Student: A tyrosine stands out among the helical residues of this site. What protein does it belong to?

Tutor: Our target, a HEPN domain-containing protein from the Bacteroidota/Chlorobiota group. Every structure and binding effect we discuss is computed, not measured.

Student: The binder is a nanobody, numbered sequentially along its chain rather than by an antibody convention.

Target: MNEQTRMDYIKYRFEKAYESLNDAKLLAQNKRWNSCVNRLYYAAFYSVIALLLTDNYDGLTHDGTRSQFNLKYIKDGKIDKEFGKLYSKLFDWRQKGDYGDLFDFTEEQVSPLINPTEKLLIEIQKRIIISTEE

Starting design: EVQLVESGGGLVQPGGSLRLSCAASGRTFFFYSMGWFRQAPGKGRELVASITAYIGTTYYPDSVEGRFTISRDNAKRMVYLQMNSLRAEDTAVYYCAATLSLGARDEYDYWGQGTQVTVSS

How do they meet?

Tutor: That tyrosine is target Y18, which touches binder Y54 in CDR2 and L102 in CDR3. The binder's CDR1 lies along target M7, I10, K11, I128 and I129, and its R27 forms a salt bridge with target E3. Each replacement is made in the binder and judged against the working design, the best so far.

Student: What does F30L do in CDR1?

Tutor: It ranks worse. F30 lies against target M7 and K11, whereas the leucine variant cannot be placed reliably. The flat ring may cover those long side chains better.

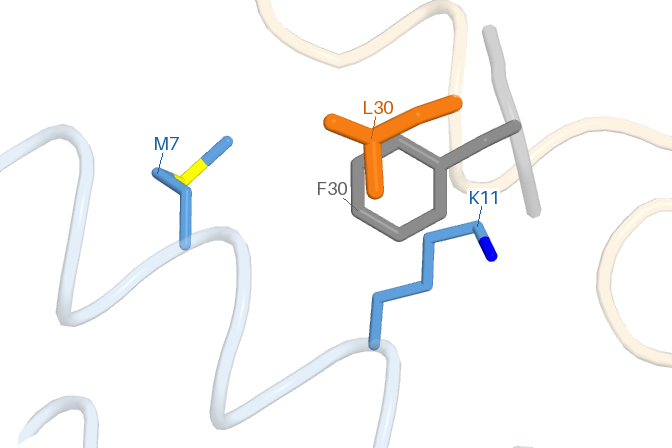
F30L near target M7 and K11, with the old side chain gray, the new one orange and target residues blue. Here and below, any dashes link polar atoms that lie close in one sampled model; the text follows the consensus of the predictions, so the two can differ.

Student: And F31M, next door?

Tutor: It is predicted to bind much more tightly and becomes the working design. Methionine gives up target I10 and F14 but keeps Q125, I128 and I129. The backbone of binder R27 and T28 gains hydrogen bonds to target E133, so the flexible side chain may let the loop settle differently.

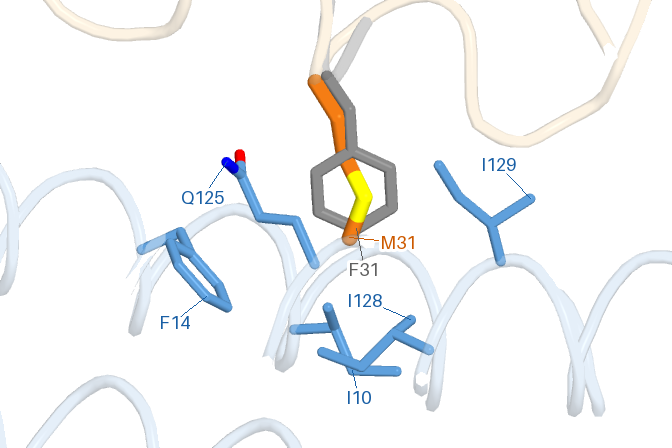
F31M with target I10, F14, Q125, I128 and I129.

Student: What about Y54L/S101N, spanning CDR2 and CDR3?

Tutor: It ranks far worse and has no dependable binding arrangement. Y54 rests against target F14, E15 and Y18 and hydrogen-bonds to Q125, while S101 only grazes target I122. Losing the tyrosine is the likelier cause, but this pair cannot establish that.

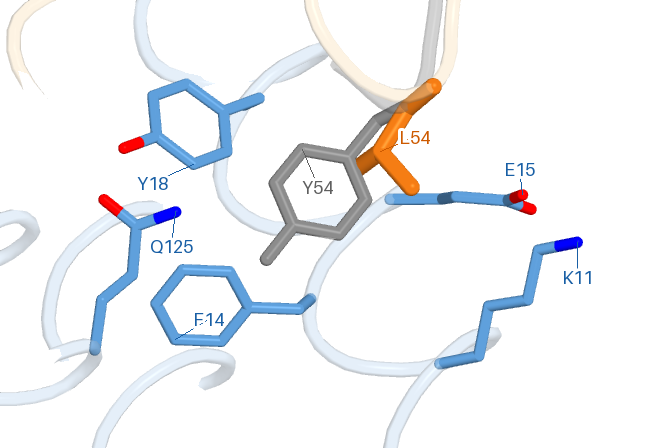
Y54L with target K11, F14, E15, Y18 and Q125.

Student: How does Y54Q fare?

Tutor: Predicted affinity is much lower, and the placement is again uncertain. Glutamine can form hydrogen bonds, but it has no ring to set against target F14 and Y18, so polarity alone seems insufficient.

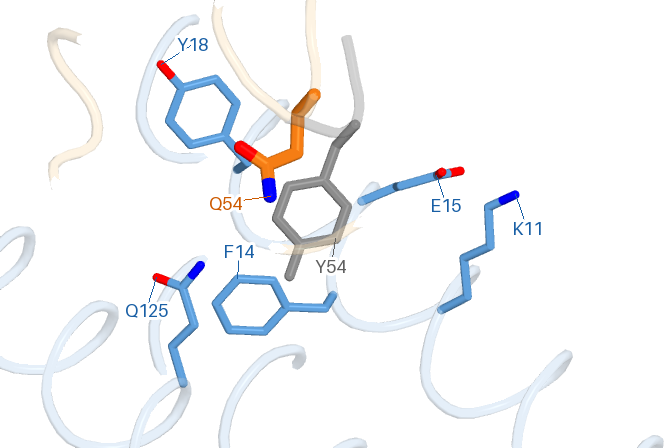
Y54Q with target K11, F14, E15, Y18 and Q125.

Student: And Y32L/Y54L?

Tutor: That is expected to reduce affinity sharply. Y32 in CDR1 touches target I129, so the variant removes rings from separate parts of the interface. Without a trustworthy model of the complex, their effects cannot be separated.

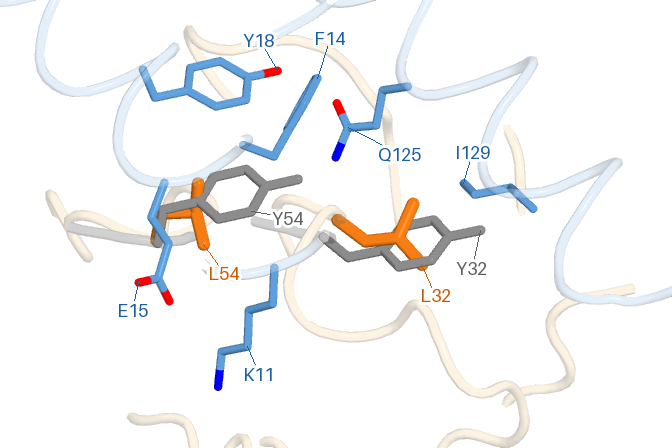
Y32L/Y54L with target F14, E15, Y18, Q125 and I129.

Student: What happens with I55D in CDR2?

Tutor: It ranks better and is carried forward alongside M31. Aspartate touches target Y18, as isoleucine does. Binder M31 gains target F14 and L102 gains L121, while T28 loses T132. A small charged group may suit the polar edge of Y18 and let the neighbouring loops sit closer.

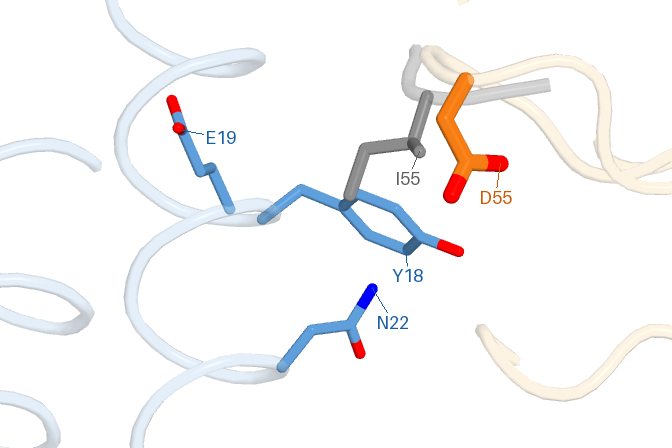
I55D with target Y18, E19 and N22.

Student: How about Y54I?

Tutor: It is predicted to bind far more weakly. Isoleucine keeps target Y18 but loses F14, E15 and the hydrogen bond to Q125. Binder D55 also leaves Y18, and the CDR1 backbone bonds to E133 disappear. This short, branched side chain apparently cannot span the site.

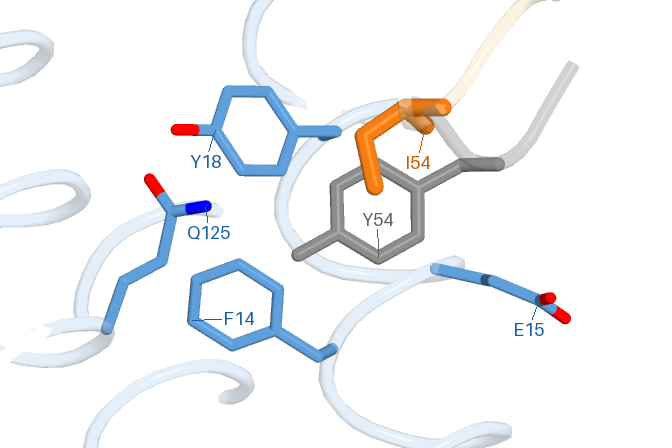
Y54I with target F14, E15, Y18 and Q125.

Student: What does L100I do in CDR3?

Tutor: Predicted affinity is about the same, so the working design keeps leucine. Packing shifts from target Q125 and I129 to I122 and K126, while the backbone hydrogen bond to Q125 survives. That bond needs no particular side chain, which may explain the tolerance.

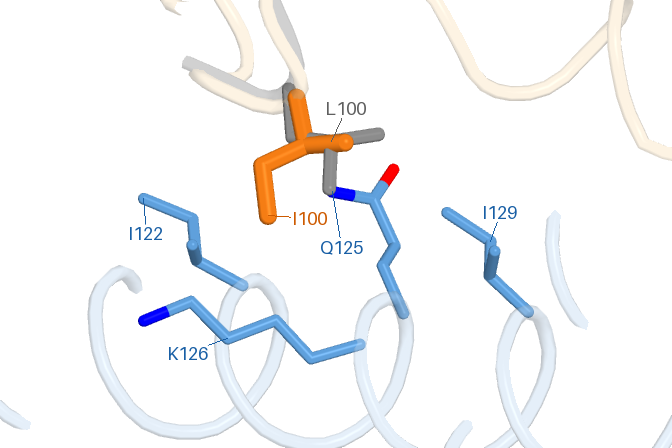
L100I with target I122, Q125, K126 and I129.

Student: And Y54L by itself?

Tutor: It ranks far worse. Leucine reaches only target Y18, while binder D55 loses Y18 and L102 loses L121. This replacement is damaging without a partner, suggesting that hydrophobicity cannot stand in for tyrosine's reach and hydrogen bond.

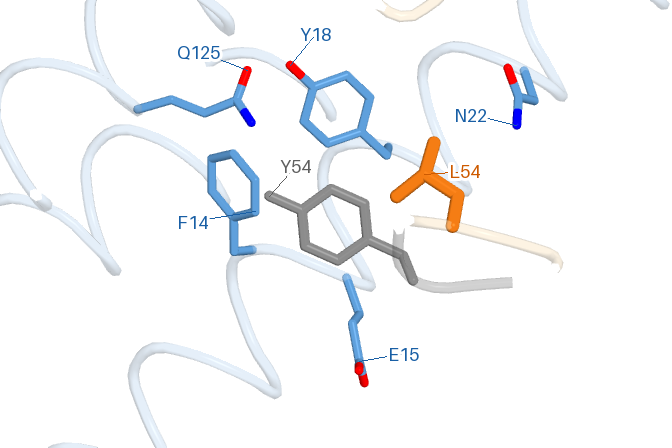
Y54L with target F14, E15, Y18 and Q125.

Student: What about F30Q?

Tutor: Predicted affinity is much lower. Glutamine still touches target K11, but the CDR1 backbone bonds to E133 go, as does binder M31's contact with F14. New contacts from T28 to target T132 and from Y54 to K11 do not compensate. The ring may help position the whole loop.

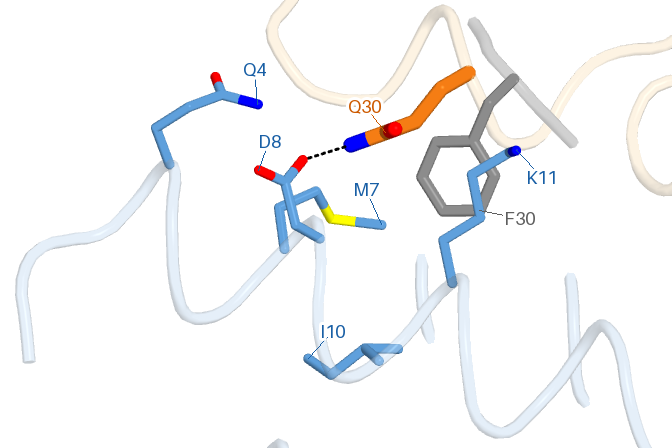
F30Q with target M7, I10 and K11.

Student: How does Y54W compare?

Tutor: It ranks about level, and tyrosine stays. Tryptophan preserves the contacts with target F14, E15 and Y18 and the hydrogen bond to Q125, and adds K11, although binder M31 loses F14. Both residues pair a ring with a hydrogen-bond donor, which seems to be what this position needs.

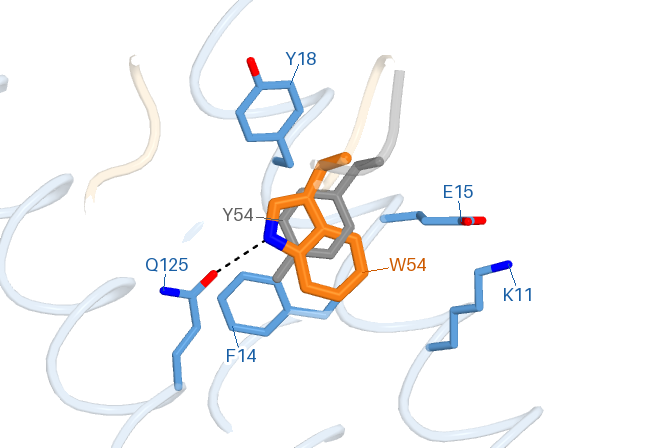
Y54W with target K11, F14, E15, Y18 and Q125.

Student: What comes of M31F/G103D?

Tutor: The pair is expected to enhance affinity and becomes the working design. The restored phenylalanine trades target F14 and Q125 for M7, I10 and I129, keeping I128, while the R27 and T28 backbone bonds to E133 are lost. In CDR3, G103 only brushes target E118, and D103 makes no lasting contact. Neither replacement can take sole credit, and the earlier advantage of methionine may depend on its surroundings.

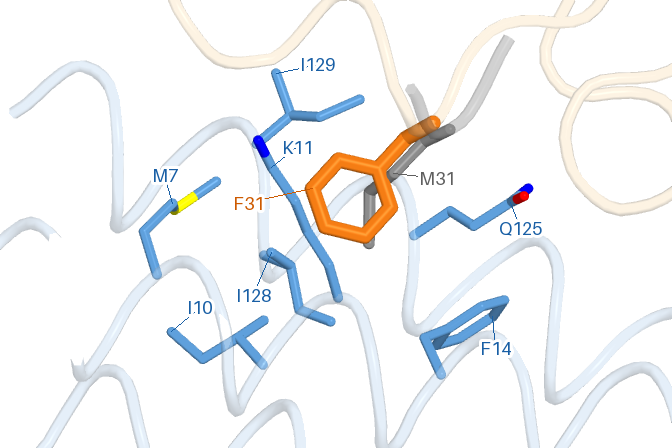
M31F with target M7, I10, F14, Q125, I128 and I129.

Student: And R27Y/Y54N?

Tutor: It ranks far worse, with no reliable docking arrangement. Tyrosine lacks the positive charge behind R27's salt bridge to target E3, and asparagine lacks Y54's ring and reach. Either loss could matter.

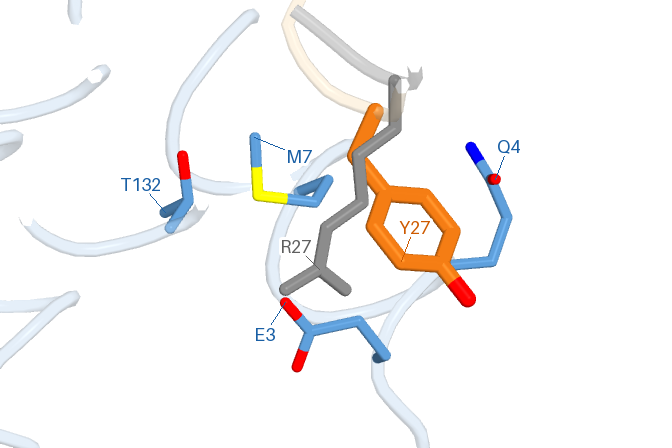
R27Y with target E3, Q4, M7 and T132.

Student: What does D55T do?

Tutor: It is predicted to bind much more weakly. In the current working design, D55 hydrogen-bonds to target Y18, whereas threonine merely touches it. Binder L100 also loses its hold on target Q125, which bonds to the F31 backbone instead. A carboxylate is probably a better partner for the Y18 hydroxyl.

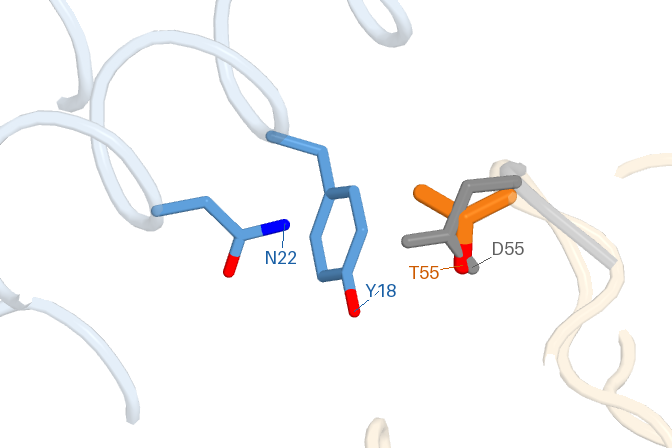
D55T with target Y18 and N22.

Student: How about Y32H/Y54F?

Tutor: Predicted affinity is far lower, and the complex cannot be modelled with confidence. Phenylalanine lacks the hydroxyl available for bonding to target Q125, and histidine offers I129 a smaller, more polar ring. The result fits a need for a donor at binder position 54 but does not isolate it.

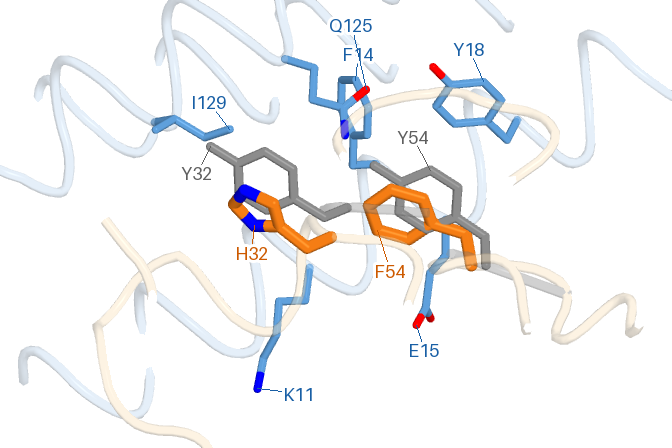
Y32H/Y54F with target F14, E15, Y18, Q125 and I129.

Student: And D55I, restoring the original residue?

Tutor: It is expected to reduce affinity greatly. Isoleucine touches target Y18 and E19 but cannot hydrogen-bond through its side chain, and Y18 bonds to the binder's L102 backbone instead. As with threonine, contact seems a poor substitute for aspartate's bond.

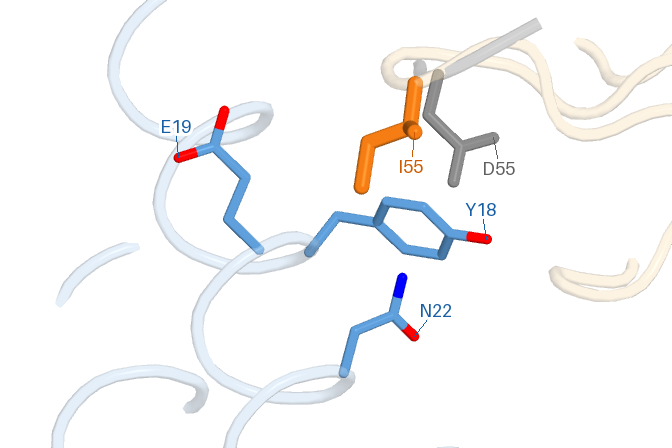
D55I with target Y18, E19 and N22.

Student: What about F30L/F31W?

Tutor: It ranks worse. Leucine still touches target K11, and tryptophan adds K11, F14 and Q125 to the surface F31 covers. These broader contacts do not explain the decline. F30L alone also ranks worse in the starting design, so tryptophan is not necessarily responsible.

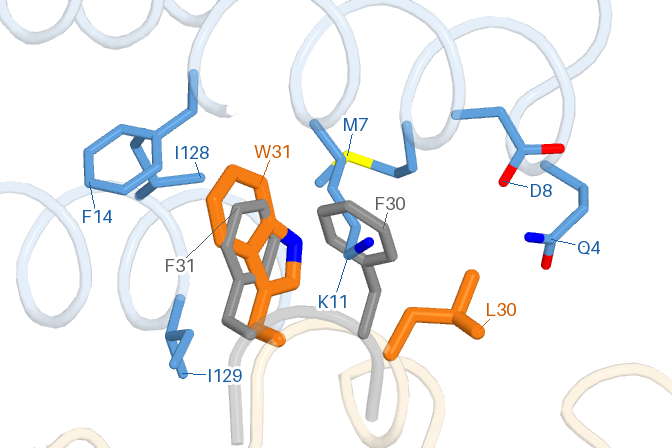
F30L/F31W with target M7, K11, F14, I128 and I129.

Student: Which design is best overall?

Tutor: The one carrying I55D/G103D, with position 31 back at phenylalanine. It ranks far better than the start, and its predicted interface is confident.

Final design: EVQLVESGGGLVQPGGSLRLSCAASGRTFFFYSMGWFRQAPGKGRELVASITAYDGTTYYPDSVEGRFTISRDNAKRMVYLQMNSLRAEDTAVYYCAATLSLDARDEYDYWGQGTQVTVSS

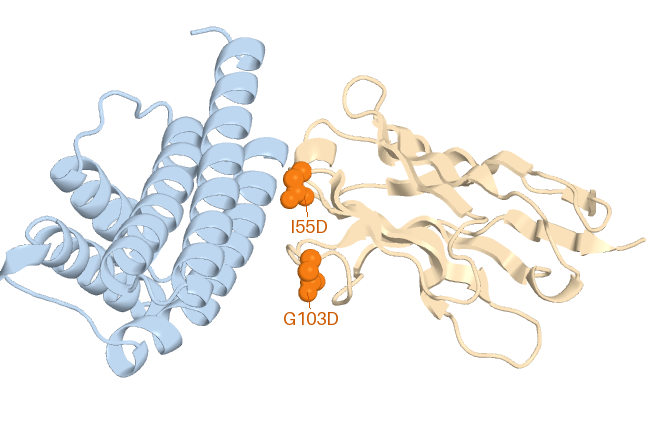
The final complex, with the target pale blue, the binder pale orange and the side chains of I55D/G103D as orange spheres.

Student: So what does this target want from a binder?

Tutor: The predictions favor a ring with a hydrogen-bond donor at binder position 54, either tyrosine or tryptophan, to cover target F14, E15 and Y18 and bond to Q125. Beside it, they favor aspartate at 55 as a partner for Y18. In CDR1 they favor phenylalanine at 30 against target K11, and phenylalanine or methionine at 31, depending on context, against the hydrophobic patch around I128. In CDR3, either leucine or isoleucine suits position 100, whose backbone bonds to Q125.

The best model also has binder R27 paired with target E3, Y32 against I129, and L102 against Y18, L121 and I122, though no variant isolates their value or that of D103. The predictions argue against aliphatic or amide side chains at 54 and 30, against threonine or isoleucine at 55, and against assuming that more contacts make a better design.